# Side-chain changes in a minibinder against a Chloroflexota DUF1398 protein

The target is a DUF1398 domain-containing protein from Chloroflexota. Its site combines aromatic and aliphatic side chains on helices and strands with loops that offer backbone groups for hydrogen bonding.

Target sequence: MFTLAQMNELHDRLGNAETLQIYLQALNAIGVDTFSSFITDGHSEFLGKDGQKVVSPPAHEILTVATTSNREKFMEHLDRHLQGKTNYLEMSKGLAESGIAKWTFDTNRMMVTYYDKADNEMLAEEVK

Starting design, a 78-residue minibinder: SRPFEELSPELQRLLNELAEALRERGWANADRIVAVILEGAGEDDERFENILRSLIRQVRNGTSPRALFYYVHVILYH

Modelled complex:
Amino acid sequence: MFTLAQMNELHDRLGNAETLQIYLQALNAIGVDTFSSFITDGHSEFLGKDGQKVVSPPAHEILTVATTSNREKFMEHLDRHLQGKTNYLEMSKGLAESGIAKWTFDTNRMMVTYYDKADNEMLAEEVK
Amino acid sequence: SRPFEELSPELQRLLNELAEALRERGWANADRIVAVILEGAGEDDERFENILRSLIRQVRNGTSPRALFYYVHVILYH
């Protein structure tokens, strides 16, 4: 069973991680199967086997996630952020307006997936 | 997050080196990308220095913007 304290210690210890793959492998090794960041307030949920769950606190103000998703607007906001044109909160606002509810890393498959409020996959790609 | 001018000389040097590495690899908006990374910094300067050294190595080794983005958000903002 993993805890928030173990997660925080892992983050501190693996601050030197050379790649995201190494970090995700370490999460998997302590029993974390997925972790998700939620657009509405920036909190995270770490899920493991048998329904084990750790929740981190909110990171930003409450944002309203649109019930109708728009893949083109989503991709535009994501691309702007990757280019350094927006900060974390600005990107989060754009994703919320585009109907993105969360993004999830799968530590077994080494994949990240963005979901709308109805859990439809909006984008899925490999963690390299 | 702390403004750049209030950071230790070593953090300032590493942030400048990261910006140069990004520019050498042809990334647009290198200074803005570094600013986003700085916004994610916590209060543990030693941890942030190590993350910056890793980012510089990843950029010099040819990481993609998408891969760097995920590393930053998971390691810094997580």
């Amino acid at each position: 069973m993993f805890t928030l304290a173990q997660m925080n210690e892992l983050h501190d210890r693996l601050g030197n991680a050379e790649t995201l793959q190494i970090y995700l492998q370490a999460l998997n090794a302590i029993g974390v199967d997925t972790f998700s960041s939620f657009i509405t307030d920036g909190h995270s949920e770490f899920l493991g086997k048998d329904g084990q769950k750790v929740v981190s606190p909110p990171a930003h103000e409450i944002l309203t996630v649109a019930t109708t998703s728009n893949r083109e607007k989503f991709m535009e906001h994501l691309d702007r952020h990757l280019q350094g044109k927006t900060n974390y909160l600005e990107m989060s606002k754009g994703l919320a307006e585009s109907g993105i509810a969360k993004w999830t890393f799968d530590t077994n498959r080494m994949m990240v997936t963005y979901y709308d409020k109805a859990d439809n996959e909006m984008l899925a790609e490999e963690v390299k | 997050s702390r403004p750049f001018e209030e950071l230790s000389p070593e953090l300032q040097r590493l942030l400048n080196e990261l910006a140069e590495a990004l520019r050498e690899r042809g990334w647009a908006n290198a200074d803005r990308i570094v600013a986003v990374i700085l916004e994610g910094a916590g209060e543990d300067d030693e941890r942030f220095e190590n993350i910056l050294r890793s980012l510089i190595r990843q950029v010099r080794n040819g990481t993609s913007p998408r891969a760097l983005f995920y590393y930053v958000h998971v390691i810094l903002y997580h």

In the starting design, binder helix 4 lies against target residues including Leu20, Tyr23, Leu82, Trp103, Phe105 and Glu125. Binder helix 2 meets the target from Gln83 to Asn87, and helix 3 meets it from His11 to Glu18. All structures and binding effects described here are predicted by computation, and none is measured in a laboratory.

## Trial 1: Ala67Gln

Ala67Gln, in binder helix 4, makes predicted binding much stronger than in the starting design. Alanine only grazes target Lys128, whereas glutamine rests against target Val127 and Lys128 and hydrogen-bonds to the backbone of Glu126 and Lys128. The longer side chain probably helps by reaching the target's C-terminal end, although binder Arg32 loses its hydrogen bonds to the target backbone. The change is carried forward.

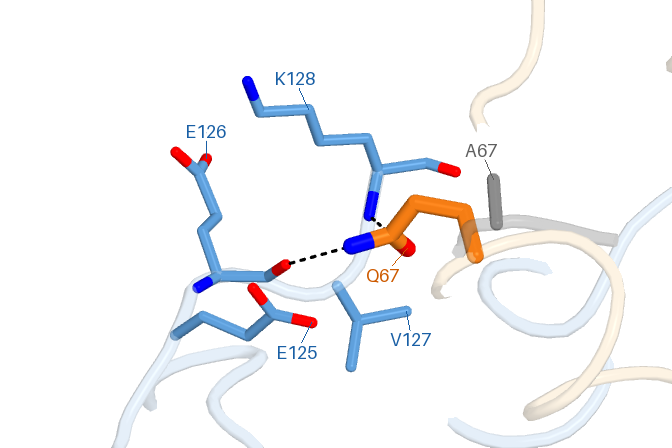
Ala67Gln, with the old side chain in gray, the new one in orange and target Glu125, Glu126, Val127 and Lys128 in blue. Throughout, dashed lines are the polar contacts of just the one model drawn; the text counts only contacts that most of the models share.

## Trial 2: Val36Asn

With Val36Asn in helix 2, predicted binding is about the same as in the best design so far. Valine lies against target Gly84 and Asn87. Asparagine keeps the Asn87 contact and hydrogen-bonds to the backbone of target Gly84 and Thr86. These bonds may only repay the cost of taking the amide out of water, and the change is not kept.

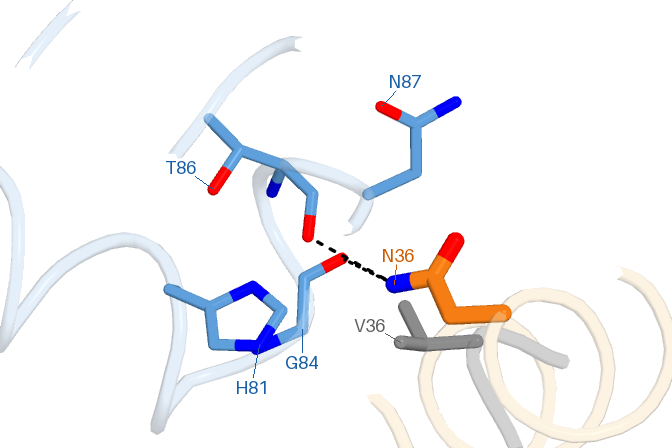
Val36Asn beside target His81, Gly84, Thr86 and Asn87.

## Trial 3: Arg66Asn

Arg66Asn makes the modelled interaction much weaker. On helix 4, arginine lies along target Leu82 and Glu125 and forms a salt bridge with the glutamate. Asparagine is shorter and neutral, so it probably cannot fill either role. The variant has no reliable placement on the target from which to read new contacts, and the binder keeps Arg66.

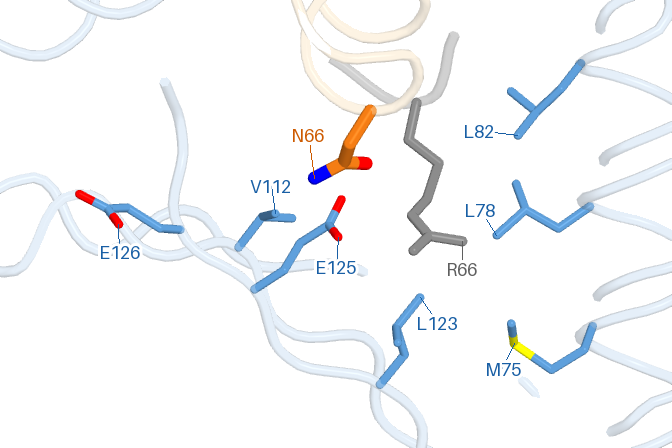
Arg66Asn overlaid on the earlier design's pose, near target Leu78, Leu82, Leu123 and Glu125.

## Trial 4: Pro65Val

After Pro65Val, predicted binding is much weaker. The proline sits early in helix 4 and touches target Leu82, while the valine variant settles into no dependable binding arrangement. Valine is also nonpolar, so the loss suggests a need for the ring's shape or its restraint on the backbone. Proline stays.

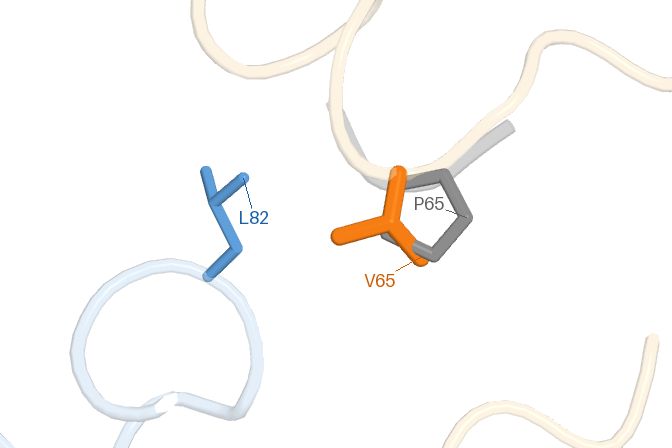
Pro65Val next to target Leu82.

## Trial 5: Arg57Val + Pro65Met + His78Asp

When Arg57Val, Pro65Met and His78Asp are combined, the modelled interaction gets much weaker. Beforehand, binder Arg57 forms a salt bridge with target Glu18, binder Pro65 touches target Leu82, and binder His78 hydrogen-bonds to target His11, Gly42 and Tyr88. The new complex is too uncertain to describe. Losing the proline may be enough, as Pro65Val suggests, but the effects cannot be separated and none of the changes is kept.

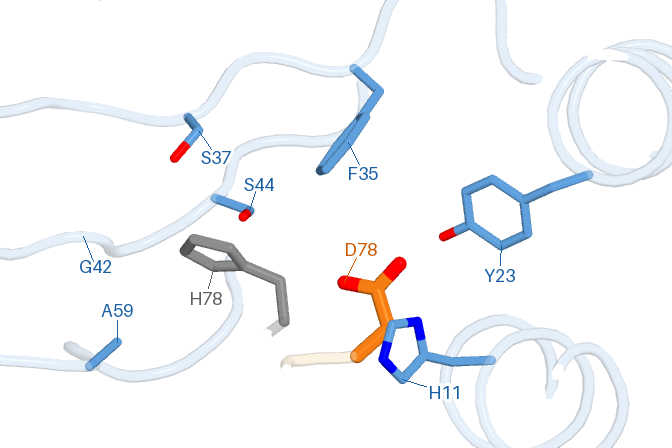
His78Asp superposed on the earlier design's pose, with target His11, Tyr23, Phe35, Gly42 and Ser44.

## Trial 6: Val74Lys

Val74Lys leaves predicted binding much weaker. This helix 4 valine nestles among target Leu20, Tyr23, Phe35, Trp103 and Phe105. Lysine would bring a long, charged side chain into that hydrophobic patch, a likely reason why the variant cannot be placed with any certainty. Valine is retained.

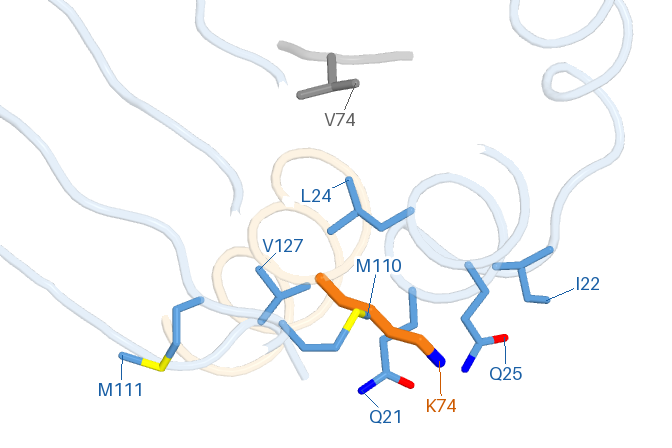
Val74Lys laid onto the earlier design's pose, with target Gln21, Ile22, Leu24, Gln25, Met110 and Met111.

## Trial 7: Arg66Tyr

With Arg66Tyr, the modelled interaction gets much weaker, and no trustworthy bound structure emerges. Tyrosine is large enough to cover a leucine, but it cannot replace the salt bridge to target Glu125. Together with Arg66Asn, this suggests that the position needs arginine's charge or flexible reach, and that bulk is not enough. The change is dropped.

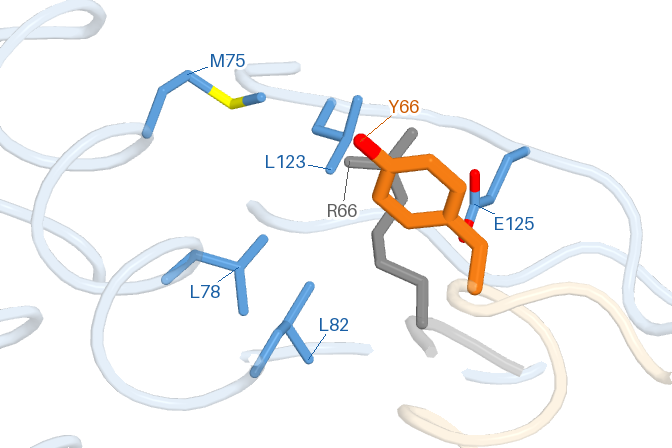
Arg66Tyr overlaid on the earlier design's pose, near target Met75, Leu78, Leu82 and Glu125.

## Trial 8: Ala30Pro

Ala30Pro makes predicted binding stronger. Neither residue keeps a steady contact with the target, so direct contacts do not explain the gain. Proline may steady the beginning of helix 2, and elsewhere binder Arg47 gains a hydrogen bond to the backbone of target Gly15. The best design so far now carries Pro30 and Gln67.

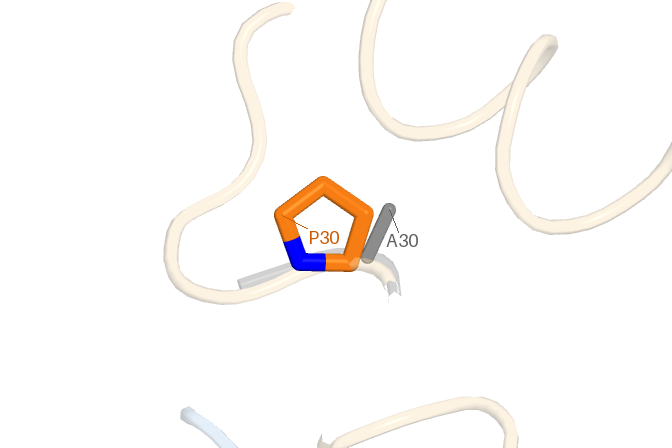
Ala30Pro, with no target residue close enough to be drawn.

## Trial 9: Val36Asn + Ile75Ala + His78Gln

With Val36Asn, Ile75Ala and His78Gln together, the modelled interaction gets stronger. Binder Asn36 again hydrogen-bonds to the backbone of target Gly84 and Thr86. In helix 4, Ile75 lies against target Gly15 and Tyr23, while the smaller alanine only brushes target His11 and Gly15.

At the binder's C-terminus, histidine contacts target Phe35 and Trp103 and hydrogen-bonds to Ser44 and Tyr88. Glutamine instead sits against target His11, Phe35 and Phe46 and hydrogen-bonds to Tyr23, perhaps using room that the isoleucine vacates. Val36Asn alone makes little difference in trial 2, which points toward the other changes or the combination, but none can be credited individually. All three are carried forward.

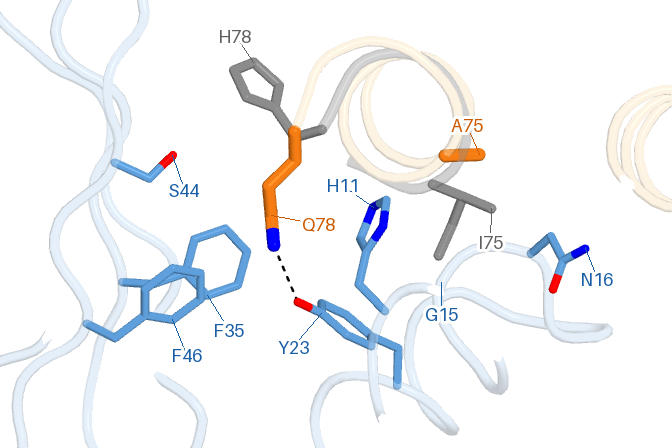
His78Gln and Ile75Ala among target His11, Gly15, Tyr23, Phe35, Ser44 and Phe46.

## Trial 10: Gln58His

Gln58His, in helix 3, leaves predicted binding essentially unchanged. Glutamine hardly reaches target Glu18, and histidine leans on target Thr19 instead. Other helix 3 contacts shift around target Gly15 and Asn16, apparently trading one modest interaction for another. The binder keeps Gln58.

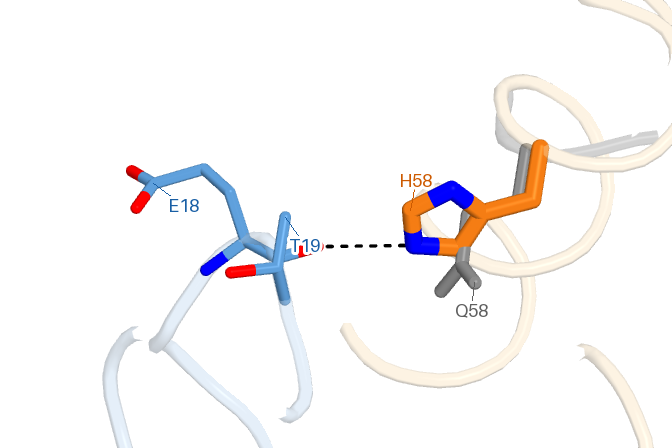
Gln58His beside target Glu18 and Thr19.

## Trial 11: His73Phe

After His73Phe, the modelled interaction is about as strong as before. The helix 4 histidine touches target Trp103, and phenylalanine extends this to target Ser37, Tyr88 and Phe105. Either ring seems to suit these aromatic surroundings, though the contacts do not explain why the broader fit brings no gain. Histidine stays.

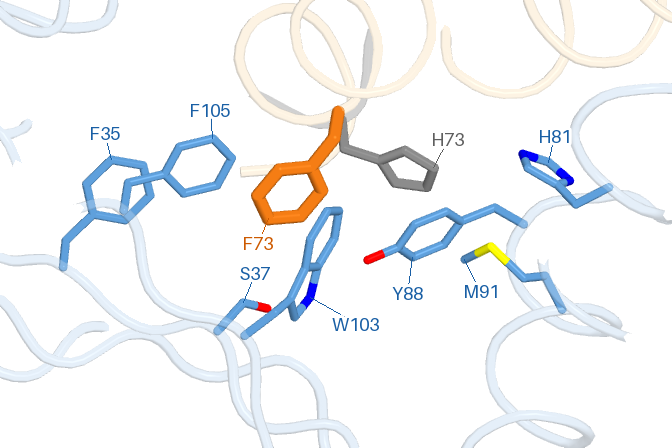
His73Phe among target Ser37, His81, Tyr88, Trp103 and Phe105.

## Trial 12: Arg57Met

Arg57Met has little effect on predicted binding. The helix 3 arginine forms a salt bridge with target Glu18, whereas methionine makes no lasting target contact. This ion pair therefore appears dispensable, possibly because water competes for both charges. The best design so far is unchanged.

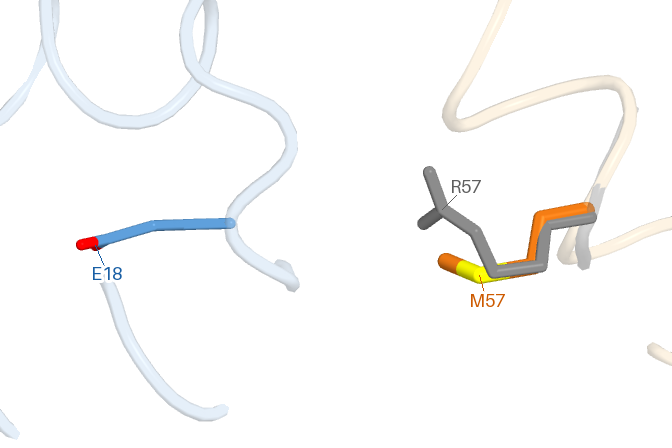
Arg57Met near target Glu18.

## Trial 13: Gln58Lys + His73Phe + Gln78His

Combining Gln58Lys, His73Phe and Gln78His leaves the modelled interaction about level. Binder Lys58 turns a marginal contact with target Glu18 into a hydrogen bond to its backbone, and binder Phe73 again spreads beyond target Trp103. Binder His78 keeps glutamine's partners and adds a hydrogen bond to target Ser44. Meanwhile, binder Tyr71 loses contact with target Thr19. Gains and losses may offset one another, and the set is not kept.

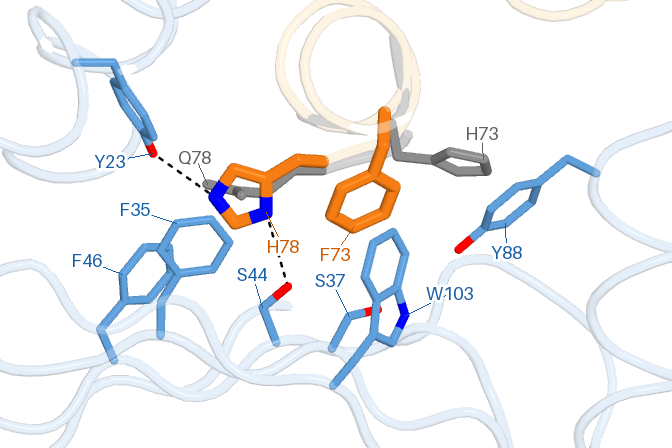
Gln78His and His73Phe with target Tyr23, Phe35, Ser44, Phe46, Tyr88 and Trp103.

## Trial 14: Ile33Thr + Gln67Met + Tyr70Lys

With Ile33Thr, Gln67Met and Tyr70Lys, predicted binding is about the same. In helix 2, threonine retains only a trace of isoleucine's contact with target Gln83. Binder Met67 gives up glutamine's hydrogen bonds but lies against target Glu125 and Val127, which suggests that reach matters more here than polarity.

Binder Lys70 keeps tyrosine's contact with target Phe105 and a hydrogen bond to target Tyr114, while losing target Val112 and Glu125. Its long chain and polar tip may partly stand in for tyrosine, although the changes could also compensate for each other. None is carried forward.

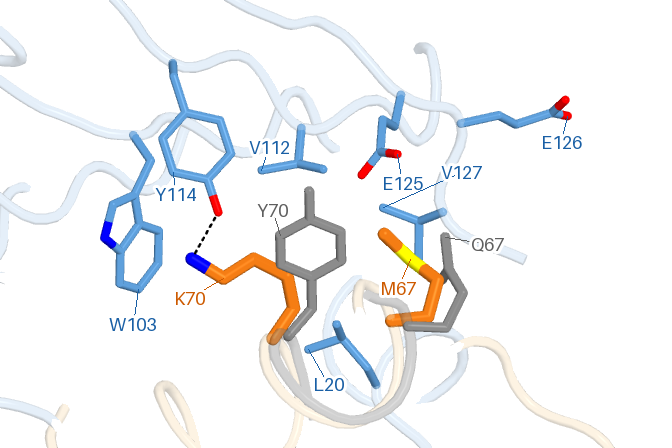
Tyr70Lys and Gln67Met near target Val112, Tyr114, Glu125, Glu126 and Val127.

## Trial 15: Tyr77Phe

Tyr77Phe makes no appreciable difference to the modelled interaction. Both rings rest on target Tyr88 from the end of helix 4, so the hydroxyl group seems to contribute little. Tyrosine is retained.

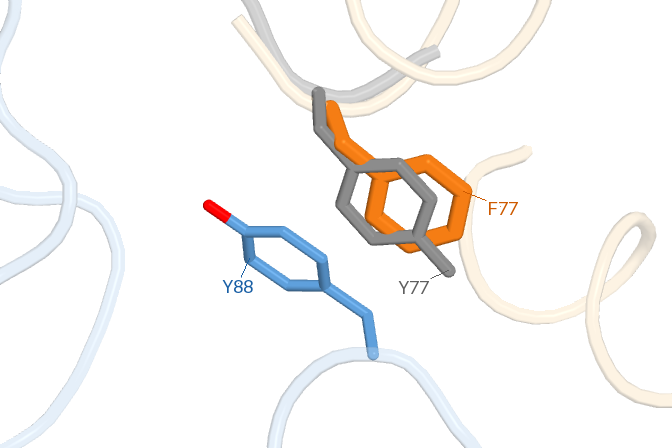
Tyr77Phe beside target Tyr88.

## Trial 16: Arg32Met + Asn36Tyr + Gln67Asp

Arg32Met, Asn36Tyr and Gln67Asp together make predicted binding much weaker. Each original residue hydrogen-bonds to the target backbone: binder Arg32 at Gly84 and Lys85, binder Asn36 at Gly84 and Thr86, and binder Gln67 at Glu126 and Lys128. The variant's position on the target is unresolved. Methionine cannot donate arginine's hydrogen bonds, tyrosine may crowd the loop, and aspartate is short and may be repelled by target Glu125 and Glu126. Any of these could contribute, and the set is dropped.

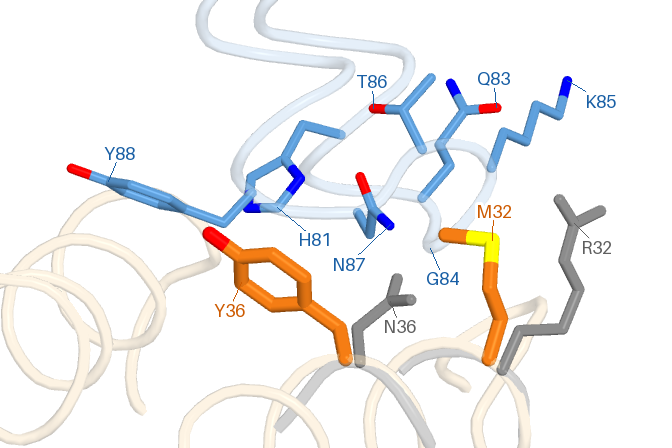
Arg32Met and Asn36Tyr superposed on the earlier design's pose, with target Gln83, Gly84, Lys85, Thr86 and Asn87.

## Trial 17: Gln58Met + Phe69Pro + Gln78His

With Gln58Met, Phe69Pro and Gln78His, the modelled interaction gets much weaker. Binder Phe69 fits against target Leu78, His81, Leu82 and Met91, of which proline reaches only Leu82. Binder Met58 loses glutamine's faint contact with target Glu18, and binder His78 merely skims the target, without the hydrogen bond to target Tyr23. Phe69Pro is the likeliest cause, since it removes a large hydrophobic ring and may distort helix 4, while the other positions tolerate changes in trial 13. It is not tested alone, however, and none of the changes is kept.

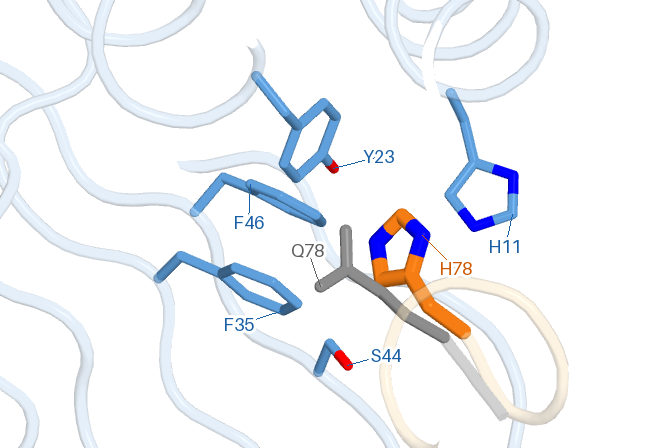
Gln78His among target His11, Tyr23, Phe35, Ser44 and Phe46.

## Ala30Pro + Val36Asn + Ala67Gln + Ile75Ala + His78Gln

The best design overall is the one from trial 9, and its predicted binding is much stronger than that of the starting design. Its interface is modelled with confidence.

Final sequence: SRPFEELSPELQRLLNELAEALRERGWANPDRIVANILEGAGEDDERFENILRSLIRQVRNGTSPRQLFYYVHVALYQ

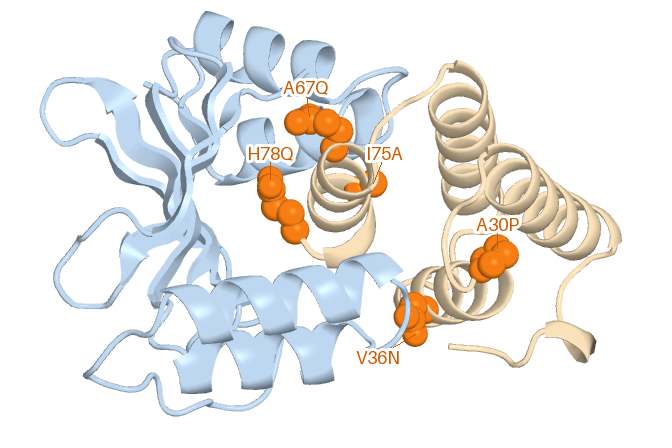
The whole final complex, with the target in pale blue, the binder in pale orange and the side chains that differ from the start as orange spheres.

## What this target wants from a binder

The predictions favor an interface centred on binder helix 4. They favor proline at position 65 against target Leu82, arginine at 66 paired with target Glu125, and a compact hydrophobic residue at 74 against target Leu20 and Tyr23. Binder position 67 does well with a long, uncharged side chain such as glutamine that reaches the target's C-terminus, and position 69 probably needs a large hydrophobic ring.

Around this core, the predictions favor proline at binder position 30 and, as a group, asparagine at 36, alanine at 75 and glutamine at 78. Binder positions 57 and 58 are tolerant, and 73 and 77 accept phenylalanine. Additional contacts at 58 or 73 do not in themselves strengthen predicted binding.

The predictions argue against replacing binder Pro65 or Arg66 and against burying a charge at position 74. On the less direct evidence of combined changes, they also disfavor proline at 69, and aspartate at 67 together with methionine at 32 and tyrosine at 36.